User: The target is a DUF3757 domain-containing protein from Yersinia.

Target sequence: MTTKLVALSLFLFSQYILADEKFSCPSKSEINHQQGVYTSNDGKWLGVSLGTENNGYINSFMHVIYIPYKNLDQKIGTLTSCKYSLEFGSVDMYFRDEDSLGDGGMYLSIEGEINWLKSPELLYGSEAYMCTATHTNQCILKRLTHDIVSAYKATF

Starting binder: MSDEDALERFMQALEELLELFRRRFENNPDDPEYIPSRIQFIINAAFEYQEAIEDNGDDGDDDDRRR

Computed backbone of the complex, before any changes:
Amino acid sequence: MTTKLVALSLFLFSQYILADEKFSCPSKSEINHQQGVYTSNDGKWLGVSLGTENNGYINSFMHVIYIPYKNLDQKIGTLTSCKYSLEFGSVDMYFRDEDSLGDGGMYLSIEGEINWLKSPELLYGSEAYMCTATHTNQCILKRLTHDIVSAYKATF
Amino acid sequence: MSDEDALERFMQALEELLELFRRRFENNPDDPEYIPSRIQFIINAAFEYQEAIEDNGDDGDDDDRRR
Repeated sequence: MTTKLVALSLFLFSQYILADEKFSCPSKSEINHQQGVYTSNDGKWLGVSLGTENNGYINSFMHVIYIPYKNLDQKIGTLTSCKYSLEFGSVDMYFRDEDSLGDGGMYLSIEGEINWLKSPELLYGSEAYMCTATHTNQCILKRLTHDIVSAYKATF
Repeated sequence: MSDEDALERFMQALEELLELFRRRFENNPDDPEYIPSRIQFIINAAFEYQEAIEDNGDDGDDDDRRR
């Protein structure tokens, strides 16, 4: 059993060495709420609700939207937010950790990931992709390394 | 948490989101309509929260011990 778990961990780790860091929205159990402010346990996600200060607990994850950056050949993009339903209304959670270039940007890829569907309508003048899987760990993105992003920016 | 502390925490969260959106807009200027609408959303949320706090404080009854 222990040897089997170690082998599985090494396999998953080697995939990330080749493909960059796995990234996903926080599960609802990782999100705390106090008077209109929603924060994740790791401090990396922040949201505020519209309206009254007591919109309640998170009911369920709704979706996440990915938008490719136009200036990076549509291979690299960002999240708009992770959206959750509340007892009344909804909240958008935003990732606020340091980016790979130190410029505040998010640089993500959904290339090769399943569960992402192209939106039938443009969003903010761009093609958008939506993941509506039931659990946040089924909406996976890859957070790109500094070297990869820099190479793309130098080409385009 | 007191009403003053809750308002301060809420306004700090809004300020953090505004700064985040500003930096991200600078990094992707080809998506200007998304970021401006998010900024307007945050401004509206701040006004609605402030109105909710003022309503509670203006009812003329001060038996709440949270202060």

Advisor: None of these binders has been made or tested, so all structures and binding effects here are predictions.

User: Is R24V+F41L+E48M in the binder harmful or helpful to the complex?

Advisor: Very harmful, by prediction. In the starting binder, Arg24 on helix 1 hydrogen-bonds to the backbone of target Phe95 and Gly104, which valine's side chain cannot do. On helix 2, Phe41 rests on target Leu50, and Glu48 grazes it. The variant cannot be placed reliably, so its contacts explain nothing. The start remains the incumbent, the best design so far.

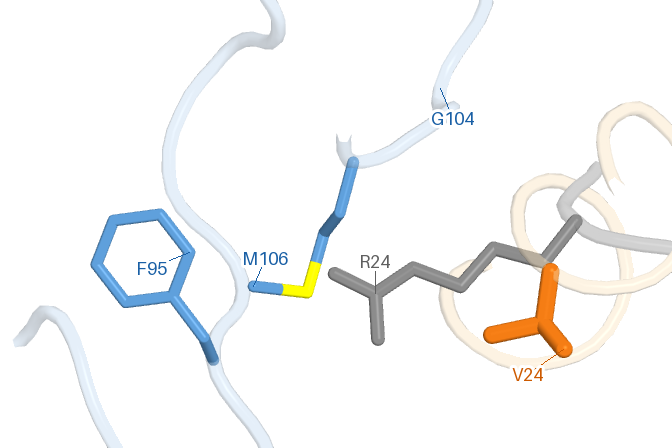
R24V overlaid on the earlier pose near target Phe95, Gly104 and Met106, with old side chains gray, new ones orange and target residues blue. The close-ups each come from a single predicted structure, whose polar contacts are dashed; some don't hold up in repeat predictions, and the text doesn't count them.

User: Does S37L+R38K improve binding, or is it a liability?

Advisor: Neither; it's predicted to be neutral. On helix 2, Leu37 leans on target Tyr124, which serine only brushed. Lys38 keeps arginine's hydrogen bond to target Tyr94 but loses the packing against it. The effects may cancel, and the incumbent stays.

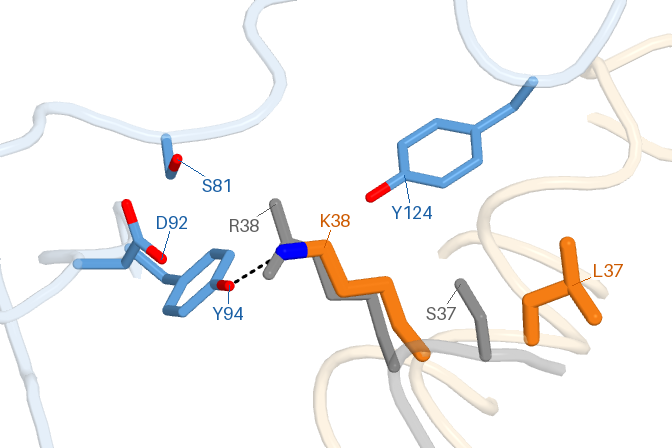
S37L+R38K beside target Ser81, Asp92, Tyr94 and Tyr124.

User: Explain how F10Q+D30Y changes binding.

Advisor: It boosts predicted binding. On helix 1, Gln10 gives up phenylalanine's contact with target Gly36 and Val37, keeps Val48, and hydrogen-bonds to the backbone of Gln35 and Gly51. In the binder's loop, Asp30 hardly reached the target, whereas the larger Tyr30 lies against its Tyr69, Asn71 and Lys153. Either swap could account for the gain, and both carry forward.

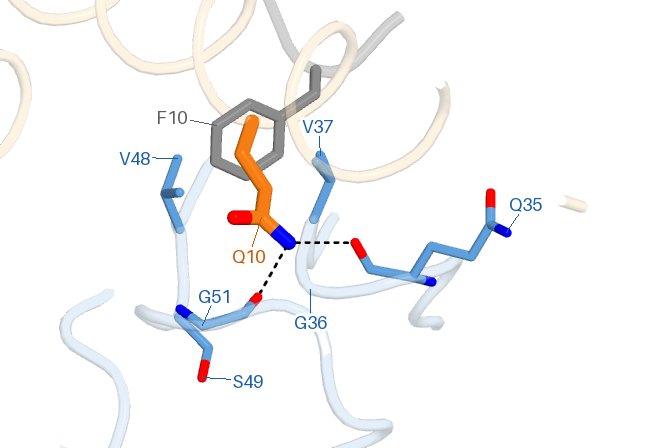
F10Q among target Gln35, Gly36, Val37, Val48 and Gly51.

User: Is A6I+F21L+D31T likely to strengthen binding?

Advisor: Yes, likely. On helix 1, Ile6 extends alanine's contact with target Gln35 to Thr52, and Leu21 meets target Tyr94 as phenylalanine did. Thr31 in the loop largely lets go of target Tyr69. The pose also shifts, bringing binder Phe25 onto target Tyr69 and Thr78, so the benefit may be indirect. This becomes the incumbent.

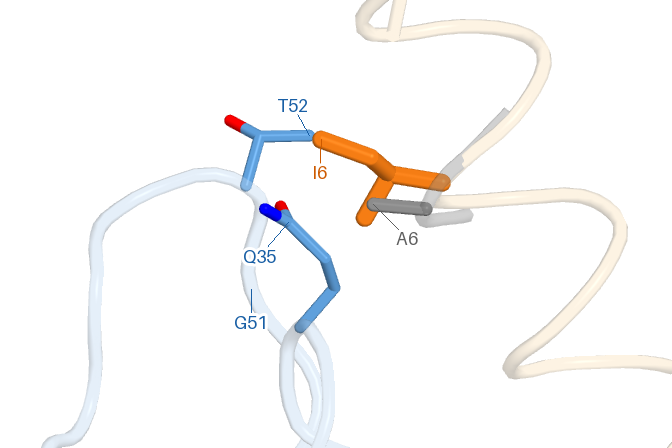
A6I next to target Gln35, Gly51 and Thr52.

User: Does N28F+Y34T reduce the binder's hold on the target?

Advisor: Yes, the predicted hold is greatly reduced. In the loop, Phe28 finds target Tyr69, Gly104 and Gly105 but forfeits asparagine's hydrogen bond to Tyr107. On helix 2, Tyr34 covered target Ile67, Leu123 and Tyr124, a greasy patch that threonine seems too small to fill. The pose moves, and both swaps are dropped.

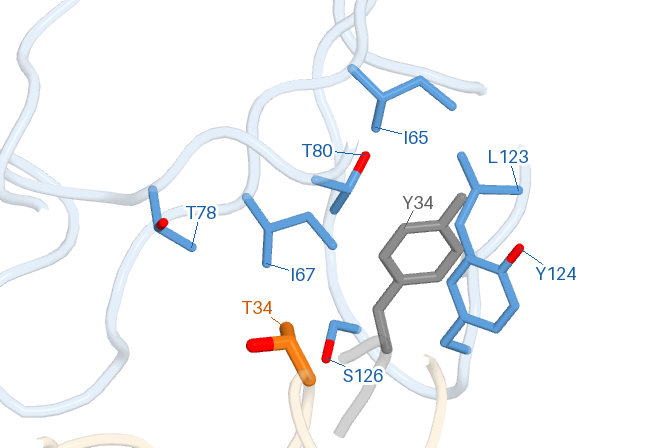
Y34T facing target Ile67, Leu123, Tyr124 and Ser126.

User: How is the thermodynamic favourability of binding affected by L14V+N28L+S37A?

Advisor: It is predicted to go down. Helix 1's Val14 touches target Val48 instead of Leu50, and Ala37 keeps serine's contact with target Tyr124. Leu28 sits against target Tyr69 and Tyr107 but cannot form asparagine's hydrogen bond. That bond is again a suspect, and the incumbent stands.

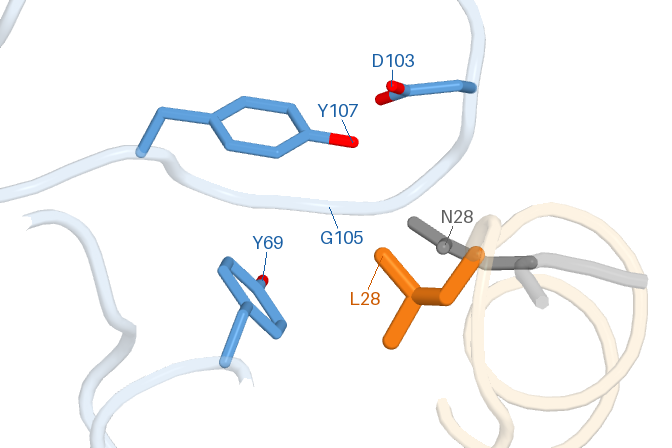
N28L near target Tyr69, Asp103, Gly105 and Tyr107.

User: Is P32V+Y34F harmful or helpful?

Advisor: Very harmful, the predictions say. The loop's Pro32 nestles against target Ile67 and Tyr69, while valine makes no lasting contact. Phe34 keeps target Ile67 and Tyr124 and adds Thr80, but loses Leu123 and the backbone hydrogen bond to Ser126. Binder Tyr30 loses its backbone bond to target Lys70 too, so proline's rigidity may be shaping the loop. Neither swap is kept.

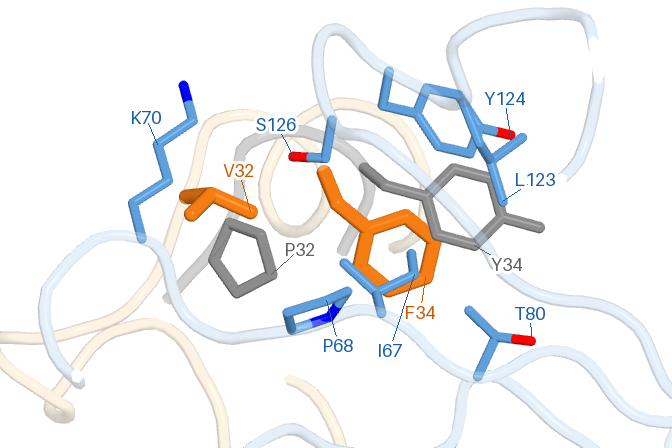
P32V+Y34F around target Ile67, Lys70, Thr80, Leu123 and Tyr124.

User: Does P32Q+Y34F improve binding, or is it a liability?

Advisor: It's a large predicted liability. Gln32 also fails to settle on the target, and Phe34 retains only target Tyr124. A polar replacement for proline fares as poorly as a greasy one, though the shared Y34F clouds the cause. The incumbent stays.

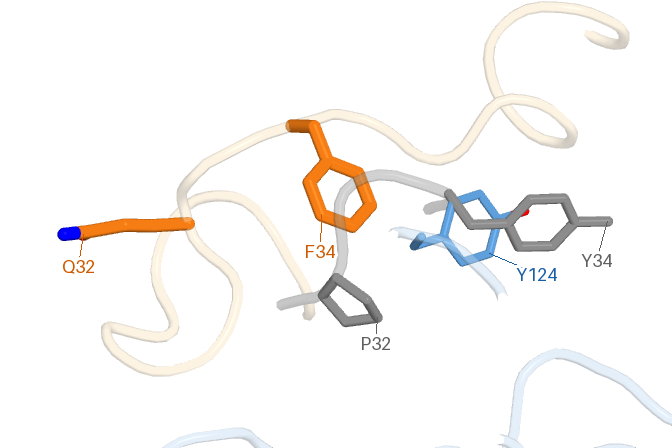
P32Q+Y34F near target Tyr124, with the old binder overlaid on the new pose.

User: Explain how L20I+Y49P changes binding.

Advisor: It leaves predicted binding about as is. On helix 1, Ile20 lies along target Arg96 just as leucine did. On helix 2, Pro49 abandons tyrosine's packing with target Leu50 and Gly51 and its hydrogen bonds to the Gly51 and Thr52 backbone. Those contacts may be dispensable, or offset by binder Arg38 bonding to target Tyr94. Nothing carries forward.

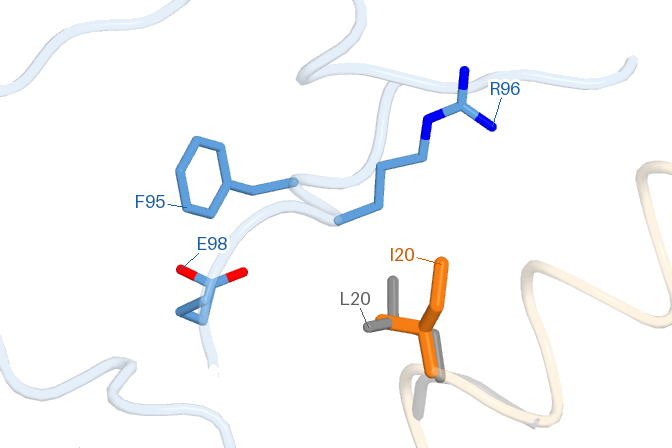
L20I beside target Phe95, Arg96 and Glu98.

User: Is L14F+N28S likely to strengthen binding?

Advisor: No, it probably weakens it considerably. Phe14 adds target Val48 to leucine's Leu50 contact, but Ser28, shorter than asparagine, loses the bond to target Tyr107 and only skims Tyr69. The salt bridge from binder Glu33 to target Lys70 also goes. Every replacement of Asn28 so far accompanies a setback, though never alone. The incumbent holds.

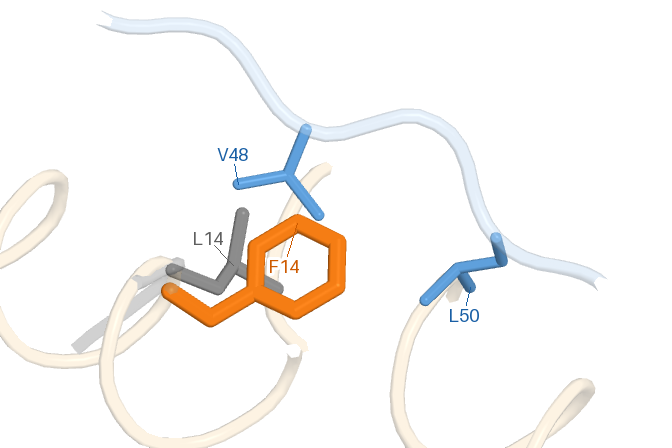
L14F against target Val48 and Leu50.

User: Does L17I+R38Y reduce the binder's hold?

Advisor: No, the modelled hold is about the same. Helix 1's Ile17 keeps target Leu46 and Tyr94 and adds Gly47. Tyr38 trades arginine's salt bridge with target Asp92 for packing against Thr80 and Tyr94 and hydrogen bonds to Ser81 and Tyr94. That may be an even exchange, and the incumbent is unchanged.

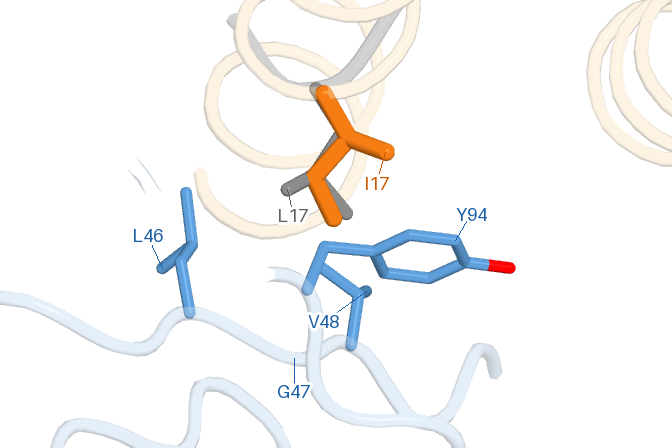
L17I among target Leu46, Gly47, Val48 and Tyr94.

User: How does P32R+R38V affect the favourability of binding?

Advisor: It falls sharply in the prediction. Neither new side chain engages the target steadily, so proline's contacts with target Ile67 and Tyr69 vanish along with the salt bridge to Asp92. The pose shifts, and binder Phe25 leaves target Tyr69 and Thr78. Either swap could be responsible, and both are discarded.

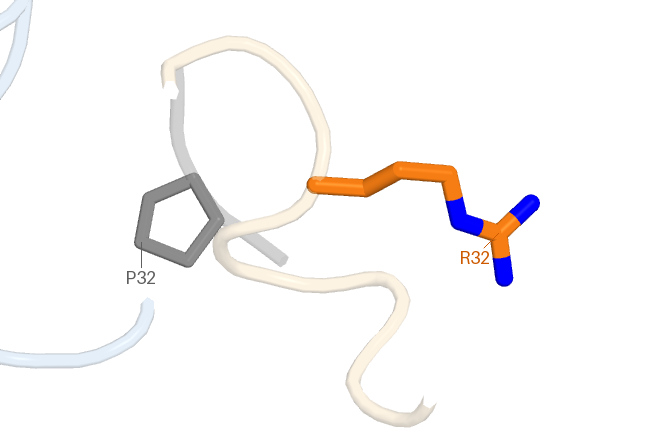
P32R, with the old binder overlaid on the new pose and no target residue near enough to draw.

User: Is L14I+L17I harmful or helpful?

Advisor: Helpful, by prediction. Ile14 spans target Val48 and Leu50, where leucine reached only Leu50, and Ile17 again adds Gly47. Isoleucine branches closer to the backbone, which may suit this hydrophobic stretch of the target. Contact alone doesn't explain it, since Phe14 touched the same residues, albeit alongside N28S. Both swaps join the incumbent.

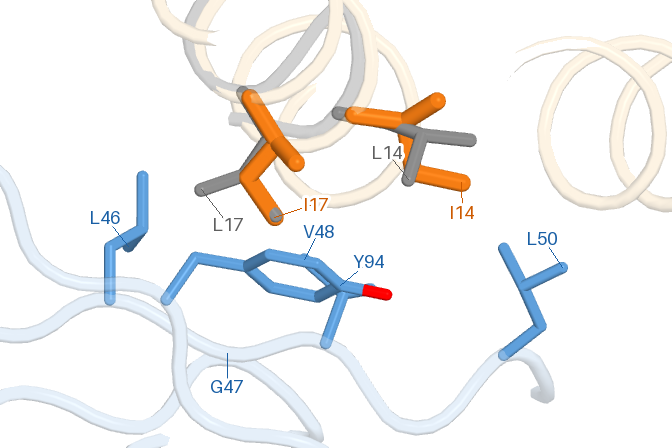
L14I+L17I along target Leu46, Gly47, Val48, Leu50 and Tyr94.

User: Does R9T+I35Q improve binding, or is it a liability?

Advisor: It's a predicted liability. Helix 1's position 9 only grazes target Gln35 and Val37 with either side chain. On helix 2, Ile35 sits against target Thr80, while polar glutamine scarcely reaches it. That lost packing is the likelier cause, and the incumbent stays.

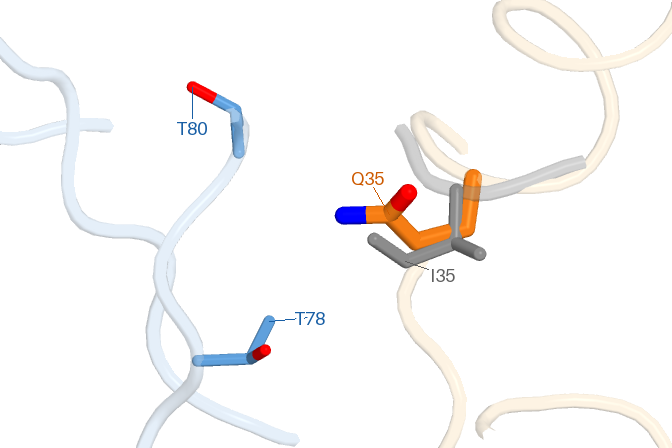
I35Q near target Thr78 and Thr80.

User: Explain how L7Y+Y34L changes binding.

Advisor: It leaves predicted binding roughly as is. Helix 1's position 7 makes no stable contact either way. Leu34 keeps target Ile67 and Tyr124 while losing Leu123 and the backbone bond to Ser126. A sizeable hydrophobic side chain apparently suffices, which points toward the loss of Pro32 in the earlier Y34F variants. Neither swap is adopted.

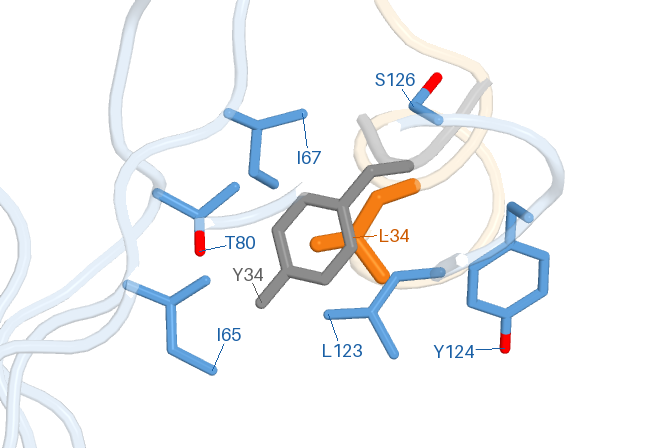
Y34L facing target Ile67, Thr80, Leu123, Tyr124 and Ser126.

User: Is Y30F+R38D likely to strengthen binding?

Advisor: No, it probably weakens it a great deal. Phe30 preserves tyrosine's contacts with target Tyr69, Lys70, Asn71, Leu72 and Lys153. Asp38 loses arginine's packing with target Thr80, hydrogen bond to Tyr94 and salt bridge to Asp92, and puts a negative charge near that aspartate. R38D is thus the stronger suspect, and the incumbent stays.

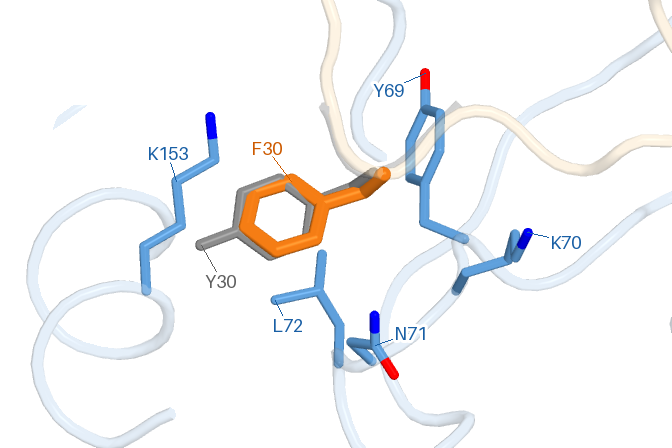
Y30F among target Tyr69, Lys70, Asn71, Leu72 and Lys153.

User: Which design is best overall, and what does this target want?

Advisor: The best carries A6I+F10Q+L14I+L17I+F21L+D30Y+D31T and is predicted to bind far better than the start, with a confidently modelled interface.

Final binder: MSDEDILERQMQAIEEILELLRRRFENNPYTPEYIPSRIQFIINAAFEYQEAIEDNGDDGDDDDRRR

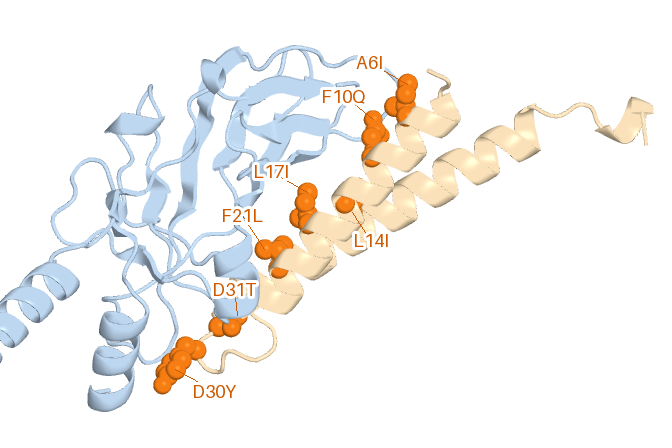
The final complex, with the target pale blue, the binder pale orange and side chains that differ from the start as orange spheres.

Since swaps always come in groups, each position's role is inferred. On helix 1, the predictions favor aliphatic side chains: Ile6 against target Gln35, and Ile14, Ile17 and Leu21 across target Leu46, Val48, Leu50 and Tyr94. Binder Gln10 and Arg24 supply hydrogen bonds to the target's backbone.

In the binder's loop, they favor Asn28 bonding to target Tyr107, an aromatic ring at 30 beside target Tyr69 and Lys153, and Pro32 against target Ile67 and Tyr69. On helix 2, they favor tyrosine or leucine at 34 by target Tyr124, Ile35 on target Thr80, and a long hydrogen-bonding side chain at 38 (arginine, lysine or tyrosine) reaching target Tyr94.

They argue against replacing binder Arg24, Asn28 or Pro32, shrinking 34 to threonine, making 35 polar, or putting a short or acidic side chain at 38.